Scientist: The site on our target, a phage tail assembly protein from Methylobacterium, mixes aromatic and aliphatic side chains with polar and charged ones. How does a 74-residue helical minibinder cover the greasy parts without burying polar groups that have no partner?

The target sequence is MADETPKPAGTVTVSLSQAIPANGQEVSELTFRKPTAMDIIEVGGNPVRIDMNHSDPASTIDFDGRRMSAMMSRLAAVPPSAIARMDTNDWAACAWKLSDFFLPVQRTA

The starting binder is SLSEEEIVERFFRNLFRAFWRAMKRVAEEMAEEQGGSEEAEERIREQLRNARKNMERRFEERKEEYKRMLRELS

Folding the sequences together gives this model.
Amino acid sequence: MADETPKPAGTVTVSLSQAIPANGQEVSELTFRKPTAMDIIEVGGNPVRIDMNHSDPASTIDFDGRRMSAMMSRLAAVPPSAIARMDTNDWAACAWKLSDFFLPVQRTA
Amino acid sequence: SLSEEEIVERFFRNLFRAFWRAMKRVAEEMAEEQGGSEEAEERIREQLRNARKNMERRFEERKEEYKRMLRELS
């Protein structure tokens, strides 16, 4: 079951504790492709931004939930209404996984 | 000046605060889309409680991973 799906480079799959309706079907997992610059432009900017003010040892972090939901919709190819129906804990799991794409301190390729 | 570990501690504290603030706003919007009923609000409040526990764990695990990476570089 888990091994029958191909693993395209850079994708991330998150299992949902509560299935969501998408395009007339019940979906119990979301697979996110790697974001591009166009994806960031289309959602209005990075969902997670770090303001690296040079004189402040504590970074200012801006986490935008609406941009993150729009990004989920784009990267998993599901309608925004499907994202809006997610169990909140499932949303948090997806947002955490996608944050790896936008935080500068931990990514290699 | 701050030690490297103190910088990591502050970063994850600030990241969690920002993340959780965004979570609460998303949950409010979800409740409004479900009609704002007492049932929808109670369901979402329970979901948020579960999410907070899971996210606190994930943030702590990632913070400790970063600290280990820093020690390996020194």
């Amino acid at each position: 079951m888990a091994d029958e799906t191909p693993k395209p480079a850079g994708t991330v799959t998150v299992s949902l504790s509560q299935a969501i309706p998408a395009n007339g079907q019940e979906v119990s997992e979301l697979t996110f492709r790697k974001p591009t610059a166009m994806d960031i432009i289309e959602v209005g900017g990075n969902p997670v931004r770090i303001d690296m003010n040079h004189s402040d040892p504590a970074s200012t972090i801006d986490f935008d939930g609406r941009r993150m939901s729009a990004m989920m919709s784009r990267l998993a190819a599901v309608p925004p209404s499907a994202i809006a129906r997610m169990d909140t804990n499932d949303w948090a799991a997806c947002a955490w996984k996608l944050s790896d794409f936008f935080l500068p301190v931990q990514r290699t390729a | 000046s701050l030690s490297e570990e103190e910088i990591v501690e502050r970063f994850f504290r600030n990241l969690f605060r920002a993340f959780w603030r965004a979570m609460k706003r998303v949950a409010e919007e979800m409740a409004e889309e479900q009609g704002g009923s007492e049932e929808a609000e109670e369901r979402i409040r329970e979901q948020l409680r579960n999410a907070r526990k899971n996210m606190e764990r994930r943030f702590e695990e990632r913070k400790e991973e970063y600290k280990r990476m820093l020690r390996e570089l020194s």

Colleague: We can take mutations one by one, comparing each variant with the best design so far. Every structure and binding outcome here is computed, not measured.

Scientist: In binder helix 1, F19 rests against the target's F63, A92 and A95. Is F19M harmful or helpful to the complex?

Colleague: Helpful, by prediction, so F19M is carried forward. Methionine keeps those partners and also reaches target W96. Elsewhere, binder N14 gains a hydrogen bond to the backbone of target A58, while a few packing contacts come and go. A flexible hydrophobic chain probably follows this surface better than a rigid ring.

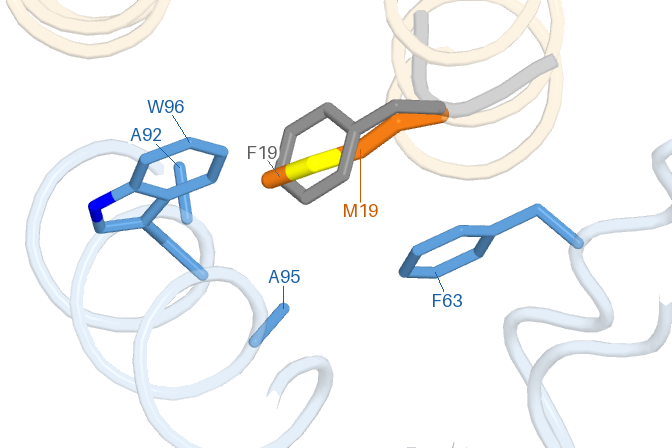
F19M beside target F63, A92, A95 and W96, with the old side chain gray, the new one orange and target residues blue. Each close-up shows one of several predicted models, with close polar atoms joined by dashes; a bond that most other predictions lack is treated as absent in the text.

Scientist: One turn along, binder M23 touches target W91 and A92. Would you classify M23V as affinity-enhancing, affinity-reducing or neutral?

Colleague: Affinity-enhancing in the model, making F19M+M23V the best design so far. Valine touches only W91, so the contacts alone don't explain the gain. Perhaps a compact nonpolar group fits more easily and has less freedom to lose on binding.

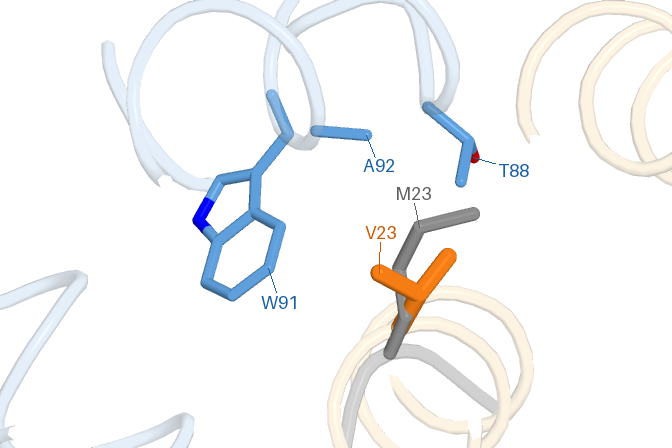
M23V with target T88, W91 and A92.

Scientist: Binder L15, in helix 1, lies against target I61 and L103. Is the L15F variant a stronger binder?

Colleague: No, it is predicted to bind about as well, and leucine stays. The ring keeps both contacts and adds target F63, W96 and S99. Touching more residues need not help, perhaps because leucine already buries the surface that matters.

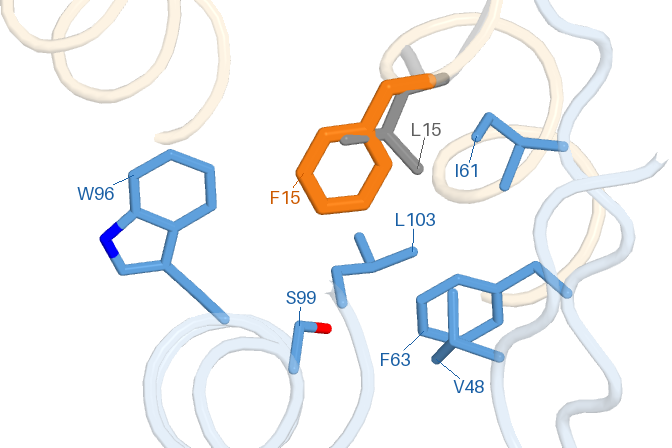
L15F among target V48, I61, F63, W96, S99 and L103.

Scientist: In helix 2, binder A51 sits against target N89. Does A51Y help or harm the complex?

Colleague: The prediction is that it does considerable harm. Tyrosine touches target N89 and A92, but binder N54 loses its hydrogen bond to N89, and binder N50 loses its contact there too. The large ring likely disturbs a close approach that alanine allows.

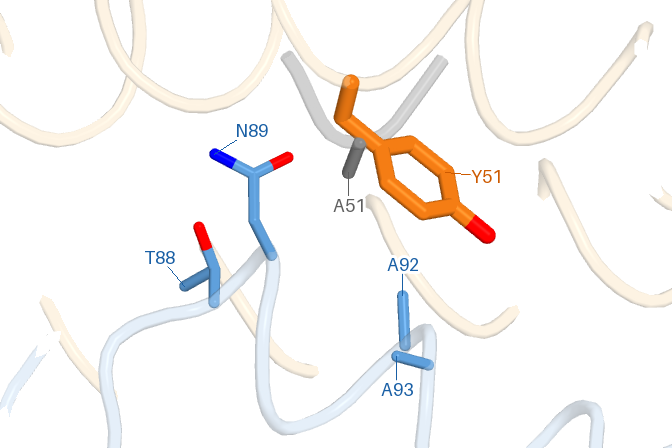
A51Y near target T88, N89, A92 and A93.

Scientist: Next door, binder N50 also contacts target N89. How would you classify N50V?

Colleague: Neutral for predicted affinity, so it isn't adopted. Valine still meets N89, which suggests that this contact doesn't depend on the binder's amide.

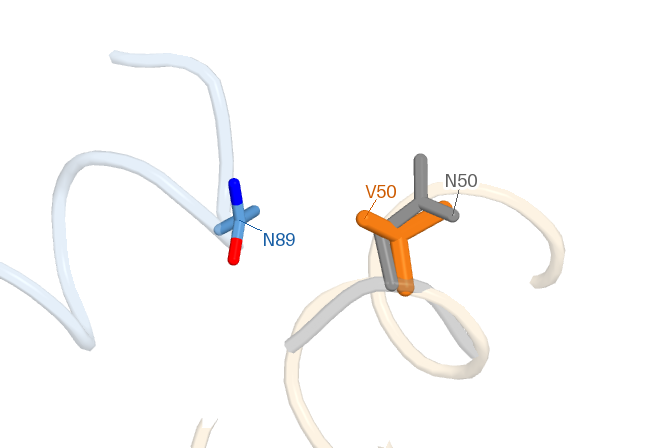
N50V beside target N89.

Scientist: Binder E33, in helix 1, only grazes target A84. Does E33Q bind more strongly?

Colleague: No, its computed binding is about the same. Glutamine brushes A84 just as lightly, so the negative charge seems to matter little at this margin.

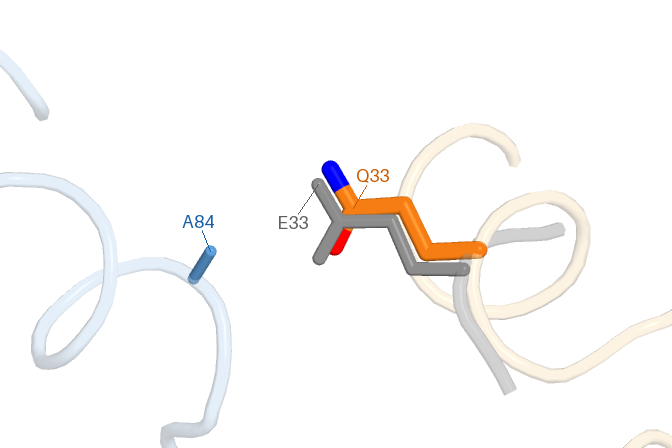
E33Q with target A84.

Scientist: Earlier in that helix, binder F11 nestles against target I50, I61 and L103. Is F11M harmful or helpful?

Colleague: Neither; it is modelled as roughly neutral, and F11 remains. Methionine keeps I50, gives up I61 and L103, and picks up target A58. This region apparently accepts more than one hydrophobic shape.

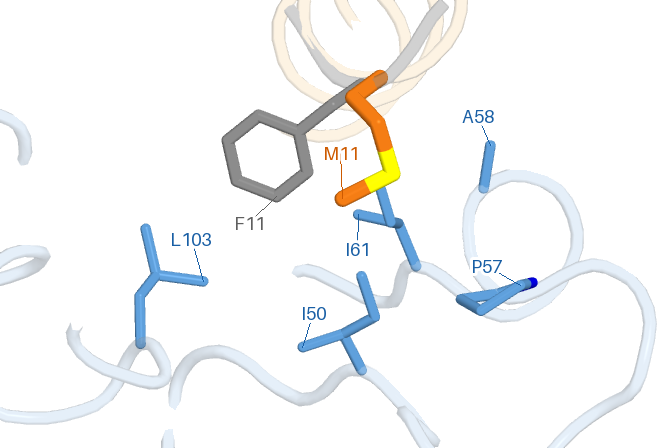
F11M among target I50, P57, A58, I61 and L103.

Scientist: Back to binder A51 and its contact with target N89. Is A51V affinity-enhancing, affinity-reducing or neutral?

Colleague: Affinity-reducing, according to the prediction. Valine touches target T88 and N89, but binder Q47 loses its packing against target D87 and T88 and its hydrogen bond to the T88 backbone. As with tyrosine, added bulk seems to cost the neighbours their contacts, so alanine stays.

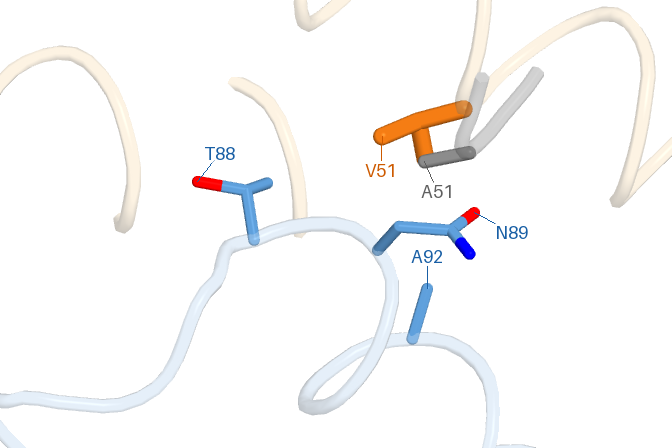
A51V near target T88, N89 and A92.

Scientist: Binder E29, in helix 1, forms a salt bridge with target R66. Is E29D a stronger binder?

Colleague: No, it is expected to bind about as well, and E29 is retained. Aspartate is one methylene shorter but still makes the salt bridge, presumably because the long arginine side chain can accommodate either acid.

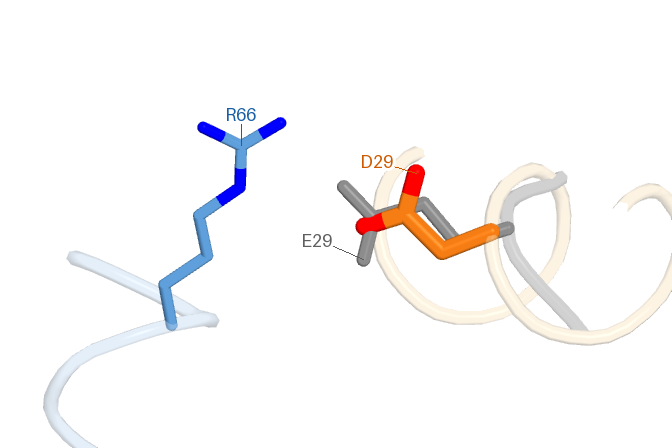
E29D beside target R66.

Scientist: In helix 2, binder F59 leans on target W96. Does F59Q harm the complex or help it?

Colleague: It harms the modelled complex. Glutamine still touches W96, but contacts shift elsewhere: binder M19 loses target A92, and binder M30 loses target A84. The gains, including a hydrogen bond from binder R62 to the W96 backbone, don't make up the difference. A polar amide is probably a poorer partner for tryptophan here than a phenyl ring.

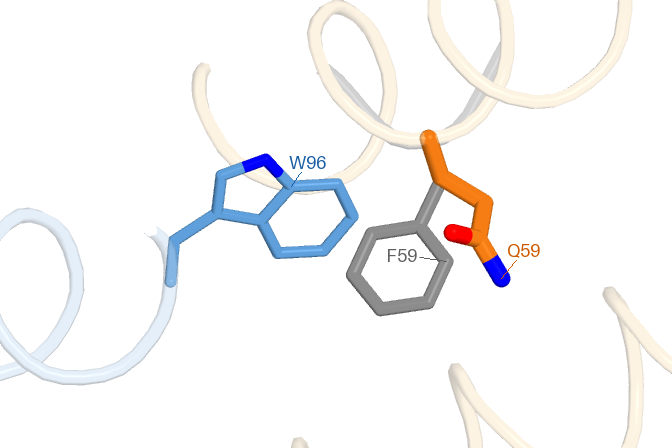
F59Q with target W96.

Scientist: Binder L48, also in helix 2, makes only glancing contact with target T88. Which class does L48H fall into?

Colleague: It is predicted to reduce affinity. Histidine packs more fully against T88, and binder A27 and A51 now reach that threonine too, while binder Q47 stops packing against it. The more polar ring may unsettle the local fit, though the contacts give no clear cause.

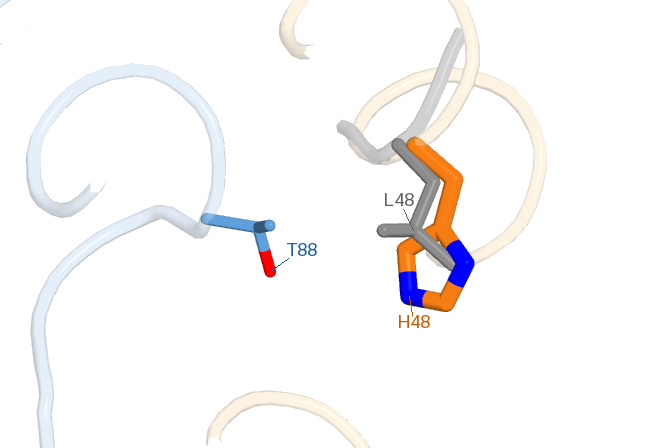
L48H beside target T88.

Scientist: Binder R10, in helix 1, makes a salt bridge with target D56 and touches target A58. Does R10L give a stronger binder?

Colleague: No, predicted binding is about level, and R10 stays. Leucine has no lasting contact with the target, and binder N14 loses its packing and hydrogen bond to A58, while binder A18 gains target I61. Those polar links may be worth little because water competes for them.

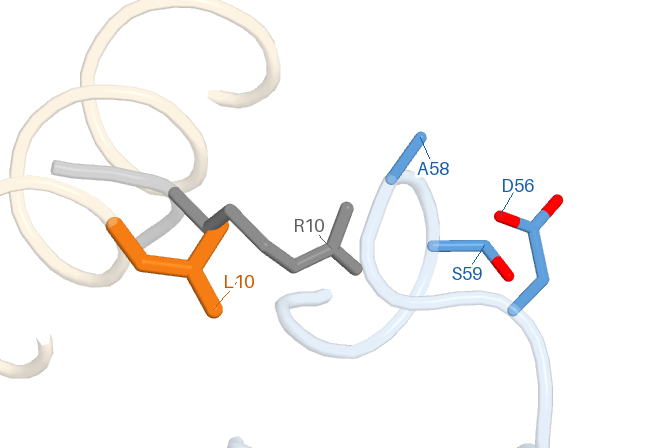
R10L near target D56, A58 and S59.

Scientist: In helix 2, binder R58 lies along target A93 and W96. Is R58A helpful or harmful?

Colleague: Neither, in the prediction, so it isn't carried forward. Alanine loses A93 but still touches W96, which binder L15 now reaches as well. The long charged side chain appears dispensable.

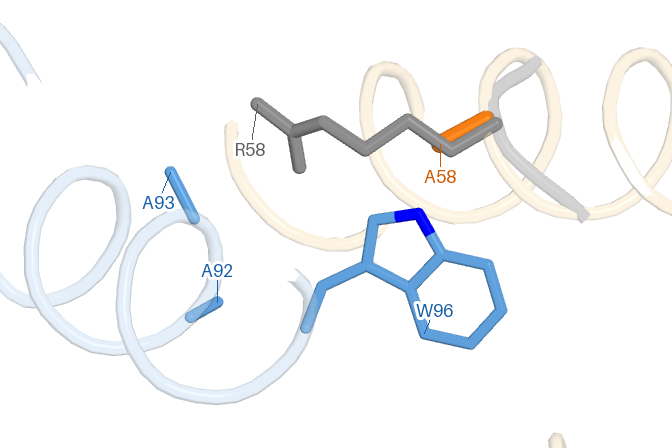
R58A with target A92, A93 and W96.

Scientist: Return to binder E33, at the fringe of target A84. How do you classify E33D?

Colleague: Neutral in computed affinity. The shorter acid makes no consistent contact with the target. Together with E33Q, that suggests this position contributes little, and glutamate remains.

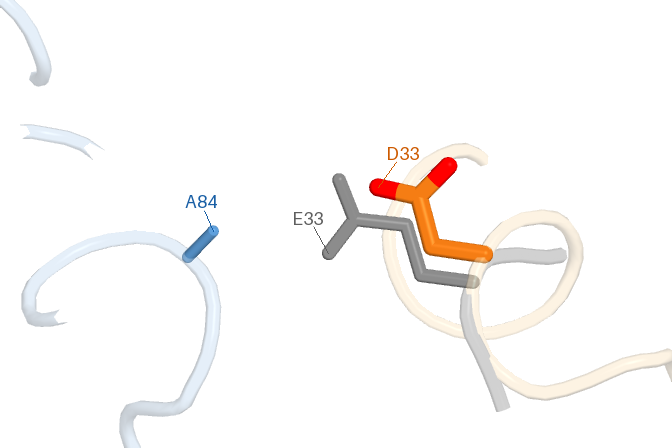
E33D with target A84.

Scientist: Binder M30, in helix 1, spans target A84, M86 and W91. Is the M30A variant a stronger binder?

Colleague: No, it is modelled to bind about as well, and M30 stays. Alanine lets go of all three, and binder V26 loses target G65. The contacts don't explain why that costs so little; this end of the interface may be secondary.

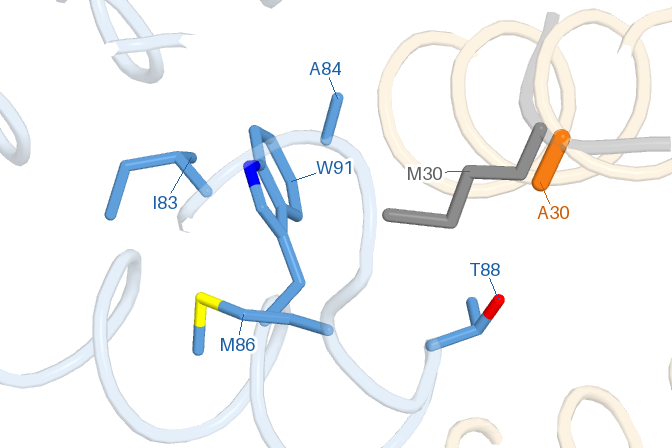
M30A among target I83, A84, M86, T88 and W91.

Scientist: Binder M19 contacts target F63, A92, A95 and W96 in the best design so far. Is M19N harmful or helpful?

Colleague: Very harmful, by prediction. Asparagine keeps only F63, and helix 1 contacts rearrange, with binder R10 losing its salt bridge to target D56 and binder F11 losing target I50. A short polar amide probably cannot fill this hydrophobic space or repay the cost of shedding water. Both phenylalanine and methionine fare better here.

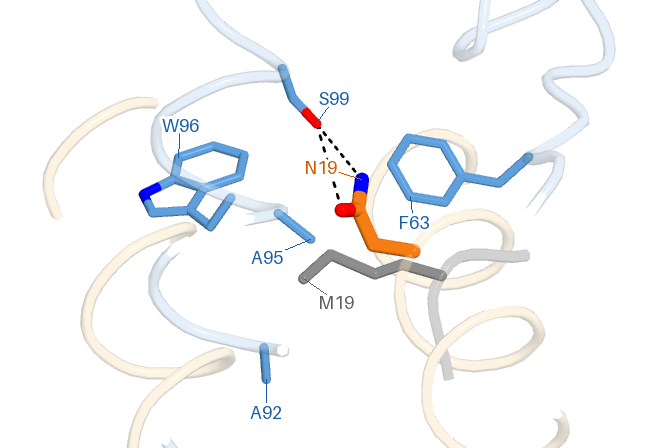
M19N among target F63, A92, A95, W96 and S99.

Scientist: Binder V23 rests on target W91. Would you call V23Q affinity-enhancing, affinity-reducing or neutral?

Colleague: Strongly affinity-reducing in the model. Glutamine touches target W91 and A92 and hydrogen-bonds to both the side chain and backbone of target T88. However, binder Q47 loses its bond to the T88 side chain, binder M19 loses A92, and binder R10 loses its salt bridge. The new amide seems to compete with Q47, and, like methionine, it may be longer than this spot prefers.

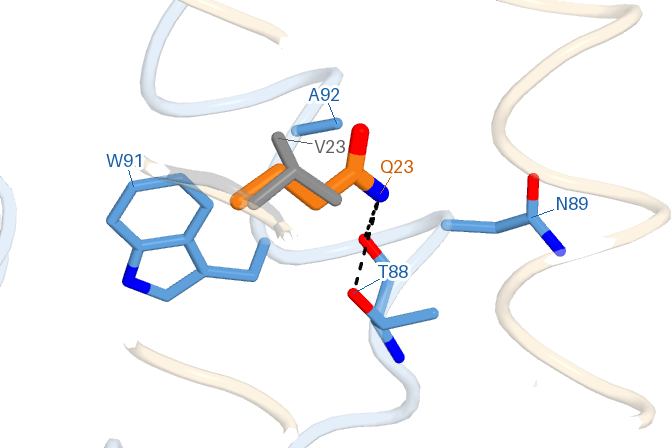
V23Q near target T88, N89, W91 and A92.

Scientist: Binder Q47, in helix 2, sits against target D87 and T88, hydrogen-bonding to the side chain and backbone of T88. Does Q47H bind more strongly?

Colleague: No, it is predicted to be a much weaker binder. Histidine makes a hydrogen bond to D87 but gives up the packing and the bonds to T88, and binder N50 loses target N89. Glutamine offers a donor and an acceptor on a flexible stalk, in a geometry that the ring probably cannot match.

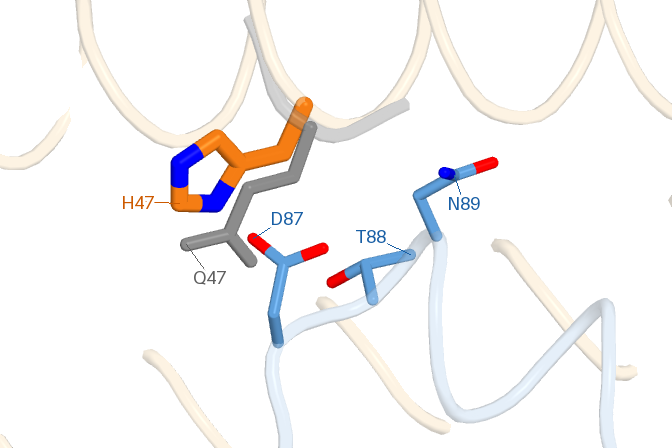
Q47H beside target D87, T88 and N89.

Scientist: Which design comes out best overall?

Colleague: F19M+M23V, which is predicted to bind far better than the starting design, with a confidently modelled interface.

Its sequence is SLSEEEIVERFFRNLFRAMWRAVKRVAEEMAEEQGGSEEAEERIREQLRNARKNMERRFEERKEEYKRMLRELS

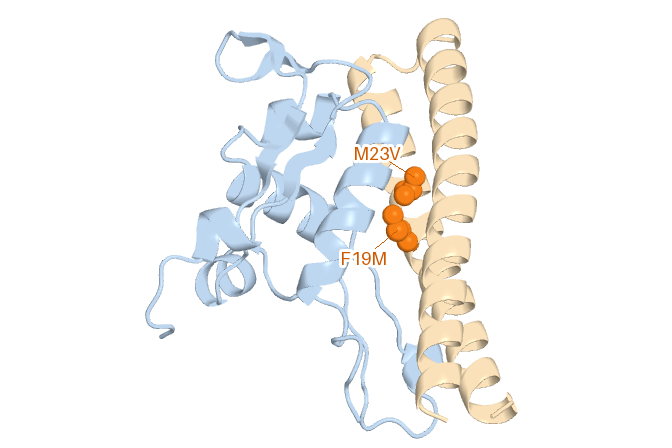
The whole final complex, with the target pale blue, the binder pale orange and the side chains changed by F19M+M23V as orange spheres.

Scientist: So what does this target want from a binder?

Colleague: The predictions favor well-fitted nonpolar side chains over the target's F63, W91, A92, A95 and W96. On the binder, that means flexible methionine at 19, compact valine at 23 and phenylalanine at 59. Beside that patch, at target D87, T88 and N89, they favor glutamine at binder position 47 for its hydrogen bonds, leucine over histidine at 48, and a small alanine at 51. Binder positions 10, 11, 15, 29, 30, 33, 50 and 58 tolerate the individual mutations tried, with no clear gain.

The predictions argue against polar amides at 19, 23 or 59, extra bulk at 51, and changes that pull binder Q47 off target T88. They also give little reason to add contacts for their own sake, especially where a new contact displaces an existing hydrogen bond.